The target is a STAS domain-containing protein from Paenibacillus.

Target sequence: MEHPFSMDIRYTEDAVLLDLQGELNKPAEAVLLGHHPWEEGLQGGRLCLVLNLQDINYINSAGMALLIRLARAGKKGKYHTFAYGVSEHYQKLFRMVGLTEYMMIYPEEQAVKERIAALREASSKDELS

Starting minibinder sequence: QEEEEEERKLAEMLLGFLEELLEELEEIRREDEEEEDEEEKEELALIIRILKNAIRLIRKYLQ

This is the structural model for those sequences.
Amino acid sequence: MEHPFSMDIRYTEDAVLLDLQGELNKPAEAVLLGHHPWEEGLQGGRLCLVLNLQDINYINSAGMALLIRLARAGKKGKYHTFAYGVSEHYQKLFRMVGLTEYMMIYPEEQAVKERIAALREASSKDELS
Amino acid sequence: QEEEEEERKLAEMLLGFLEELLEELEEIRREDEEEEDEEEKEELALIIRILKNAIRLIRKYLQ
């Protein structure tokens, strides 16, 4: 039985957060990539994209390719891409296929928020040199 | 004996997944032929090369 893909979007000052549910597969590609031209930058000029994978229960090969497409779009769009809620099984698979070169994995949303805050603070200090 | 057969089944499932992923990535590479950014092309080519090496090693294990 399939679990259809769905997505909700949230915004903070620095980030676009995507709450993903269901299966990451070929149909999910149309929904996610069709929502926004991700390679052109994020909504409102934000610099961080955060993927919440907590409620993704299955990722097939097309879904993995979709994540690779999205992470590469972030490089083109010059923003950071983060993920959380990734099971140990999928974390190992992400490393094996090289996805972690494009996407930073954190255990939970709070850890991502703290990383984003640290990046913002480091940028502010560099302005004085 | 039974543990070894389960390990082989898992390796076969992983091999199938990686082979299908390789097909998907080769399609992305073909789409990228119009892309002028050589760094992005080289990065995808590296991912594909790593994936092909993993597939080769798993096939050798199953041989």

All structures described here, and all gains, losses and ties, were computed rather than measured.

## Trial 1: E36A

The binder substitution E36A scored above the starting design and gave the new parent sequence. Position 36 lay in the loop between the binder's two helices, where neither glutamate nor alanine made a lasting contact with the target. Its neighbour E35 actually lost a salt bridge to target K76, so the contacts did not explain the gain.

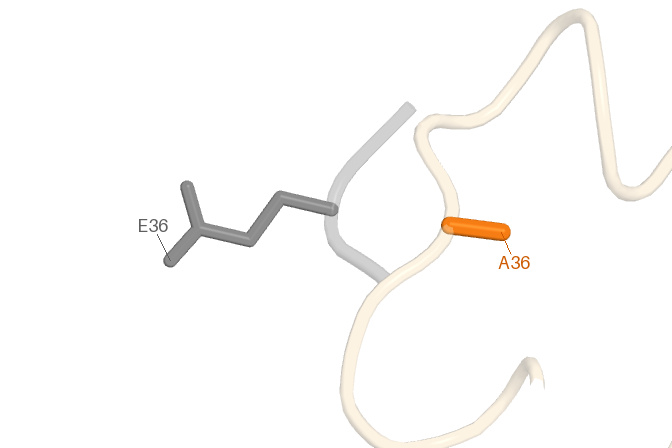
E36A, with the old binder laid onto the new pose, the old side chain gray and the new one orange; target residues, blue in other close-ups, are too distant to appear. Dashes in these pictures mark polar contacts in a single prediction; some don't hold up in repeat predictions, and the text doesn't count them.

## Trial 2: L14F and E39F

Together, L14F and E39F were expected to reduce affinity, and neither was kept. In the first helix, F14 reached target L93 as well as M96, which the leucine had already touched. In the second, binder F39 traded a salt bridge to target K75 for a glancing contact. Losing that charge pair may have outweighed the added hydrophobic contact, though the substitutions were not tested separately.

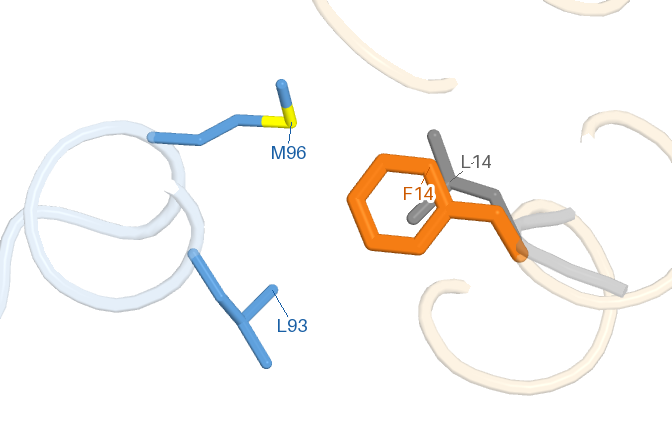
L14F beside target L93 and M96.

## Trial 3: E43L

E43L scored about level with the parent sequence, which was retained. The glutamate, in the second helix, had formed a salt bridge with target K75 and rested against Y102. Leucine kept only the Y102 contact, while binder I47 gained one with target G98. Nonpolar packing may have made up for the missing charge pair.

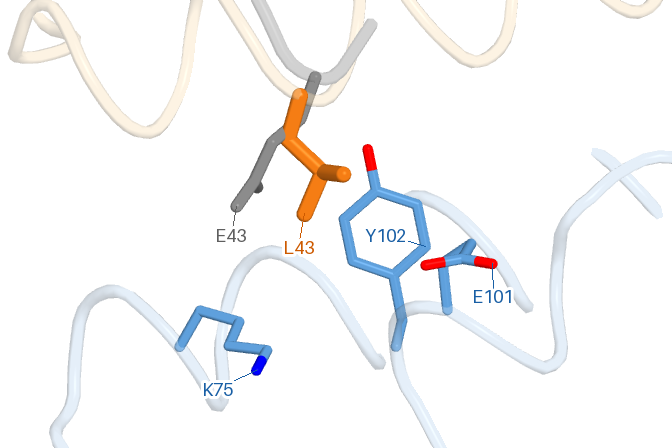
E43L with target K75, E101 and Y102.

## Trial 4: L44S

With L44S, the design scored below the parent sequence and was set aside. This second-helix leucine had lain against target R72, to which serine offered a hydrogen bond instead. In the binder's first helix, L21 and L25 gained contacts, but E24 and E31 lost their salt bridges to target K26 and R69. A small hydroxyl was probably a poor replacement for aliphatic bulk alongside the long arginine side chain.

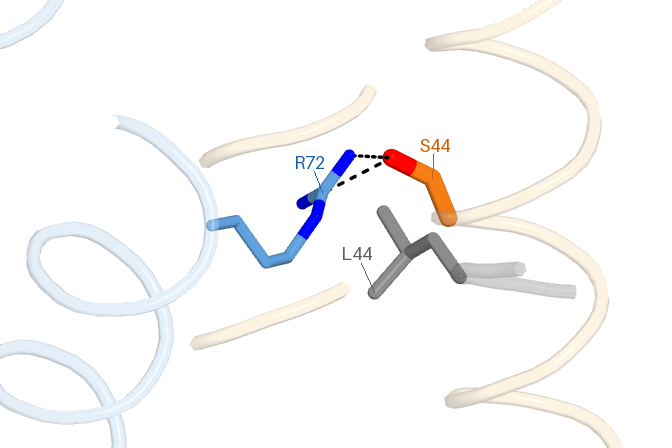
L44S next to target R72.

## Trial 5: L21S and I28Y

The pair L21S and I28Y scored far below the parent sequence and was discarded. In the first helix, L21 had covered target M64, A65 and V97, and I28 had leaned on target R69. The variant could not be placed reliably on the target, so its contacts could not be interpreted. Removing leucine from a hydrophobic patch was a plausible cause, but the bulky tyrosine may have contributed.

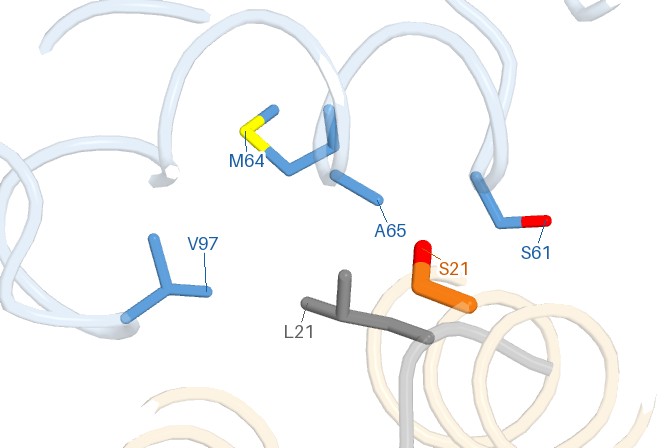
L21S with target S61, M64, A65 and V97.

## Trial 6: F17Y and L44H

Combining F17Y with L44H was expected to reduce affinity, so the parent sequence stood. In the first helix, Y17 preserved the phenylalanine's contacts with target N60, S61, M64 and L93 and added hydrogen bonds to the backbone of I59 and N60. Binder H44 still lay against target R72, but the salt bridges to target K26 and R69 disappeared, as they had with L44S. That resemblance suggested a cost to polarity at position 44, without clearing the tyrosine.

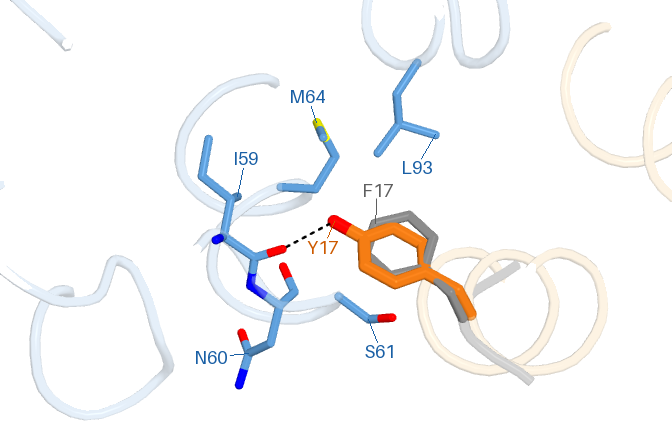
F17Y among target I59, N60, S61, M64 and L93.

## Trial 7: L21N

On its own, L21N scored far below the parent sequence and was dropped. Once the leucine facing target M64, A65 and V97 was replaced, there was again no dependable model of the complex. Asparagine is close to leucine in size, but its amide is costly to bury without hydrogen-bond partners. The result therefore pointed to a need for hydrophobicity at this position.

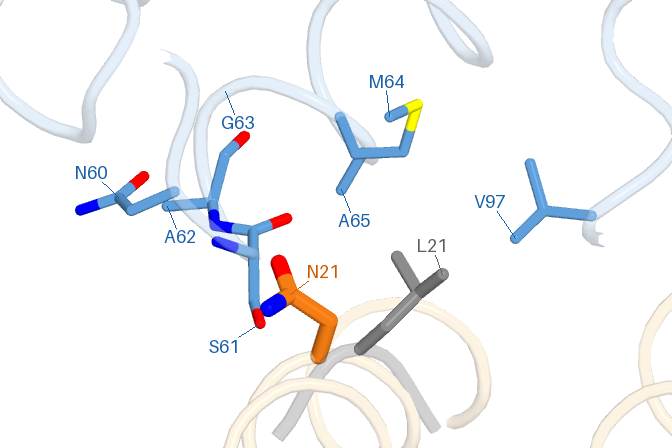
The L21N variant laid onto the earlier design's pose, with target N60 through A65 and V97.

## Trial 8: D32R

The charge reversal D32R was expected to reduce affinity sharply and was not carried forward. Near the end of the first helix, aspartate had formed a salt bridge with target R72, whereas arginine sat close to the similarly positive target K76. Binder E43 took up a bridge to R72, but binder E24 and E31 lost theirs. Repulsion from this basic stretch of the target was the likely explanation.

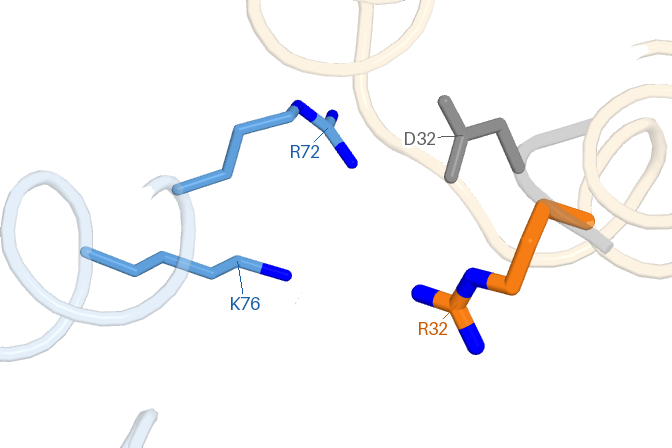
D32R near target R72 and K76.

## Trial 9: L10Y and I47F

Introduced together, L10Y and I47F were expected to enhance affinity, and both entered the parent sequence. Early in the first helix, Y10 reached target H89, where leucine had made no persistent contact. In the second helix, F47 kept the isoleucine's contact with target Y102 and extended to I68 and G98, while binder I50 and L51 settled against target V97. The larger rings seemed to fill space left open before, although neither could be credited alone.

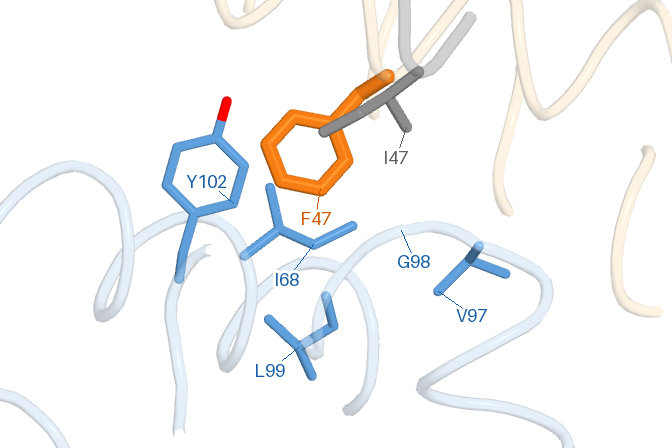
I47F with target I68, V97, G98, L99 and Y102.

## Trial 10: F17I and E20D

The variant carrying F17I and E20D scored below the new parent sequence and went no further. Binder F17 had spanned target N60, S61, M64 and L93, but isoleucine only grazed S61. One turn along the helix, position 20 was marginal to S61 with either acidic residue. The loss of the broad aromatic surface looked the likelier cause.

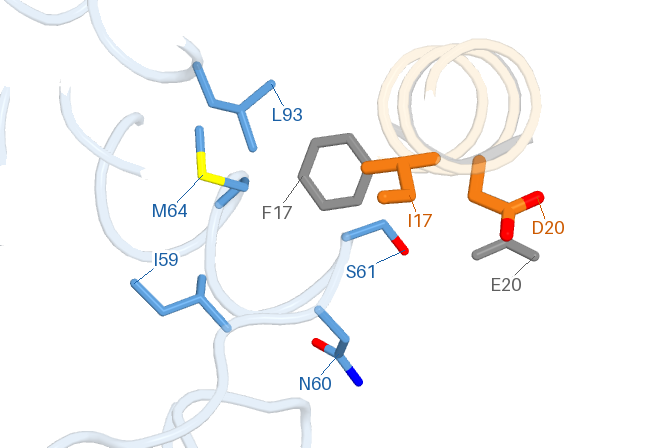
F17I and E20D with target I59, N60, S61, M64 and L93.

## Trial 11: E23P

A large reduction in affinity was expected from E23P, which was rejected. Neither residue engaged the target consistently, yet contacts were lost across the binder's second helix: E40 with target K76, E43 with target K75 and I50 with target V97. Proline lacks the backbone amide hydrogen needed within a helix, so it probably distorted the first helix and disturbed the seating of the second.

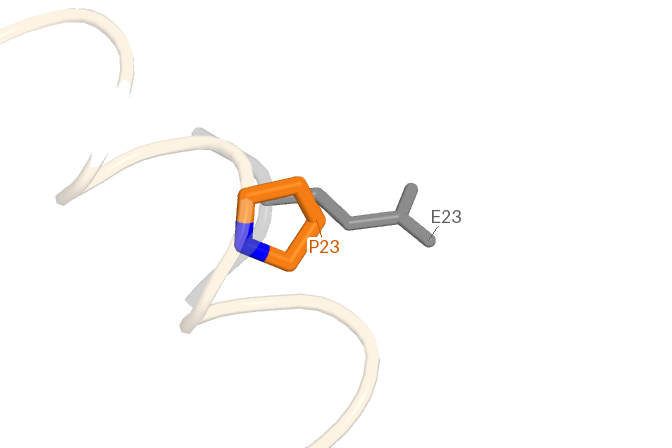
E23P, with no target residue near enough to be drawn.

## Trial 12: L18F

L18F left the predicted affinity essentially unchanged and was not adopted. The first-helix leucine had only brushed target M96 and V97, while phenylalanine made fuller contact with both and with L93. Binder L51, however, lost its hold on V97, so the ring may simply have exchanged one hydrophobic contact for another.

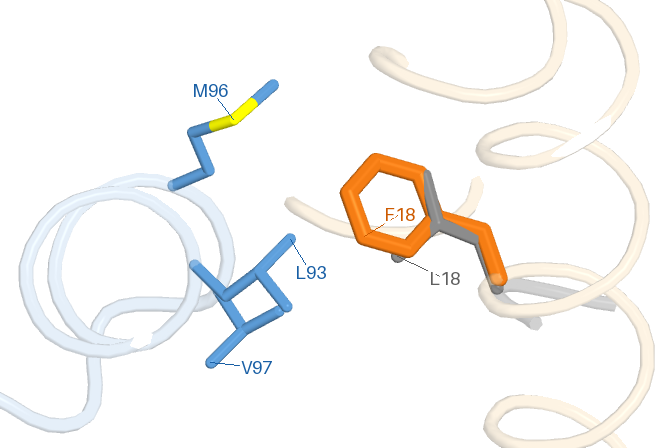
L18F beside target L93, M96 and V97.

## Trial 13: D32E and L44I

The conservative pair D32E and L44I scored above the parent sequence and was carried forward. Binder E32 maintained the salt bridge to target R72, while I44 touched that arginine more lightly than leucine had. R72 also gained a salt bridge from binder E43 and a contact with binder F47. This rearrangement around R72 may have accounted for the gain, despite binder E40 approaching the like-charged target E39. The share due to each substitution remained unknown.

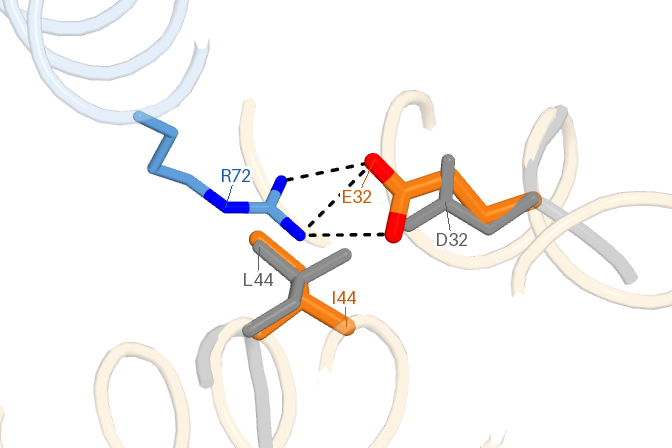
D32E and L44I around target R72.

## Trial 14: L21Y and F47V

With L21Y and F47V, the design scored far below the parent sequence, which stayed in place. Binder Y21 still met target M64, A65 and V97 and added a hydrogen bond to the V97 backbone. Binder V47 retained target G98 but no longer reached I68, R72, V97 or Y102, and binder E39 lost its salt bridge to target K75. Shrinking position 47 was the more visible problem, though tyrosine may also have been too large or polar for position 21.

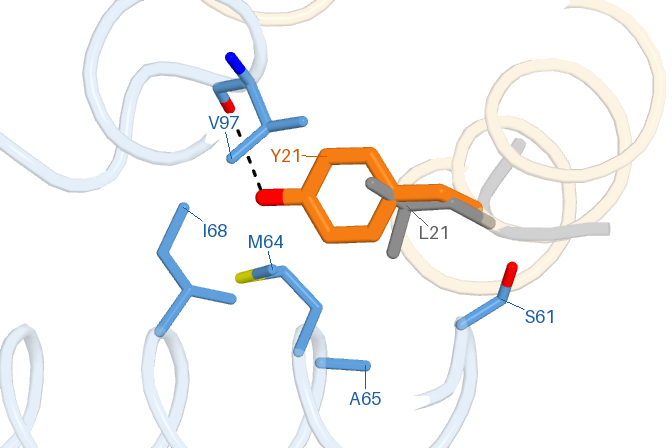
L21Y among target S61, M64, A65, I68 and V97.

## Trial 15: G16A and E20G

G16A with E20G roughly tied with the parent sequence, and neither was retained. Binder A16 came just within reach of target S61, and position 20 remained at the fringe of that serine even without a side chain. Alanine generally stabilizes a helix and glycine loosens it, so moving the glycine by one turn may have produced offsetting effects.

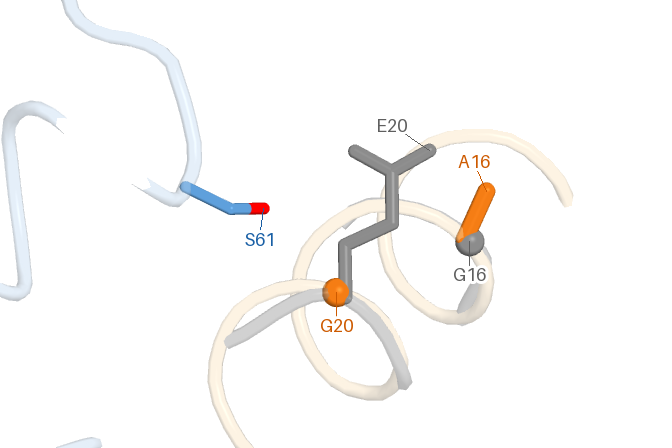
E20G and G16A near target S61.

## Trial 16: E20R and E32K

Two charge reversals, E20R and E32K, were together expected to reduce affinity and were left behind. Binder R20 skimmed target S61 much as glutamate had. Binder K32 lost the salt bridge to target R72 without finding another partner, and the neighbouring bridge from binder E31 to target R69 also went. In light of D32R, the positive charge at position 32 was the stronger suspect.

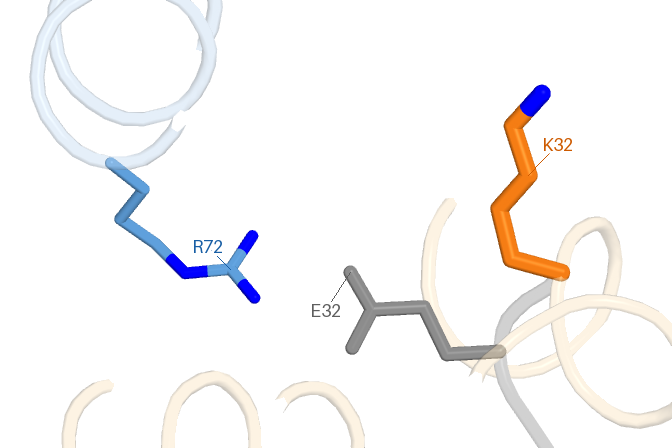
E32K with target R72.

## Trial 17: L18F

Tried again, now alongside E32 and I44, L18F scored about the same as the parent sequence and was not kept. The ring again turned faint contacts into close packing against target L93, M96 and V97. This time binder L25 lost target I68, in addition to binder L51 losing V97, which again suggested that packing had been redistributed with no net benefit.

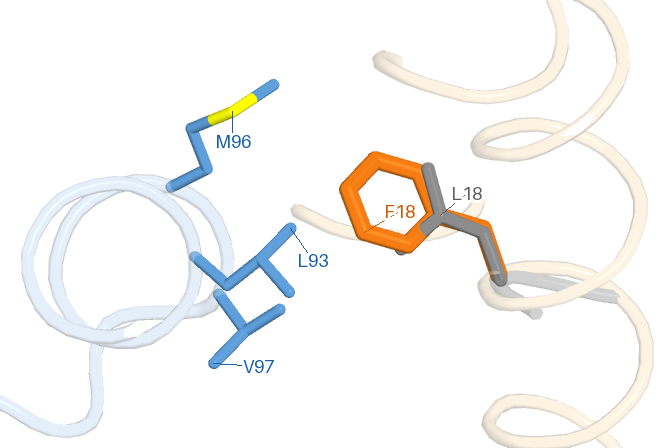
L18F with target L93, M96 and V97.

## The resulting design and what the predictions favored

The best design came from trial 13 and carried L10Y, D32E, E36A, L44I and I47F. It scored far above the starting design, and its interface was predicted with confidence.

Final sequence: QEEEEEERKYAEMLLGFLEELLEELEEIRREEEEEADEEEKEEIALFIRILKNAIRLIRKYLQ

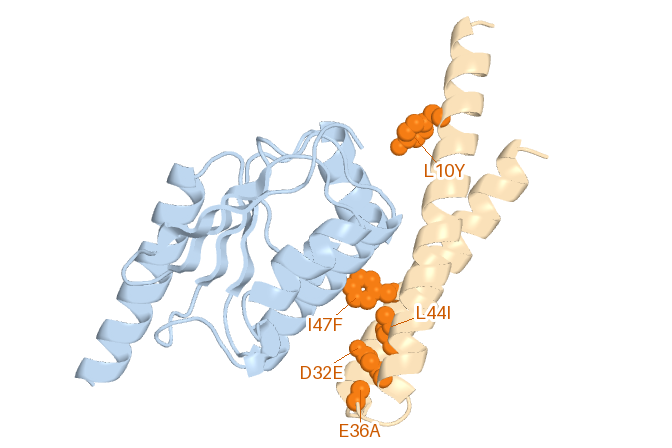
The whole final complex, with the target pale blue, the binder pale orange and the side chains that differ from the start as orange spheres.

The predictions favored a hydrophobic centre built on three binder positions. Position 21 suited a leucine against target M64, A65 and V97, and every variant with a more polar residue there scored far lower. Position 17 suited a phenylalanine spanning target N60, S61, M64 and L93. Position 47 suited another, reaching target I68, R72, V97, G98 and Y102. Binder L14, L25, I50 and L51 extended this surface, with Y10 meeting target H89. The evidence for the rings at 10, 17 and 47 came only from paired substitutions.

Beside that centre, the predictions favored acidic side chains facing the target's basic R69, R72, K75 and K76, supplied by binder E31, E32, E39, E40 and E43. Position 32 showed the clearest preference for a negative charge, whereas 43 tolerated leucine. At position 44, next to target R72, designs with leucine or isoleucine fared best.

The changes to avoid, by these predictions, were a polar residue at binder position 21, a positive charge at 32, smaller side chains in place of the rings at 17 and 47, and proline within the first helix. Extra bulk at 18 brought no expected gain in affinity, and new hydrogen bonds from positions 17, 21 or 44 did not rescue the variants that made them.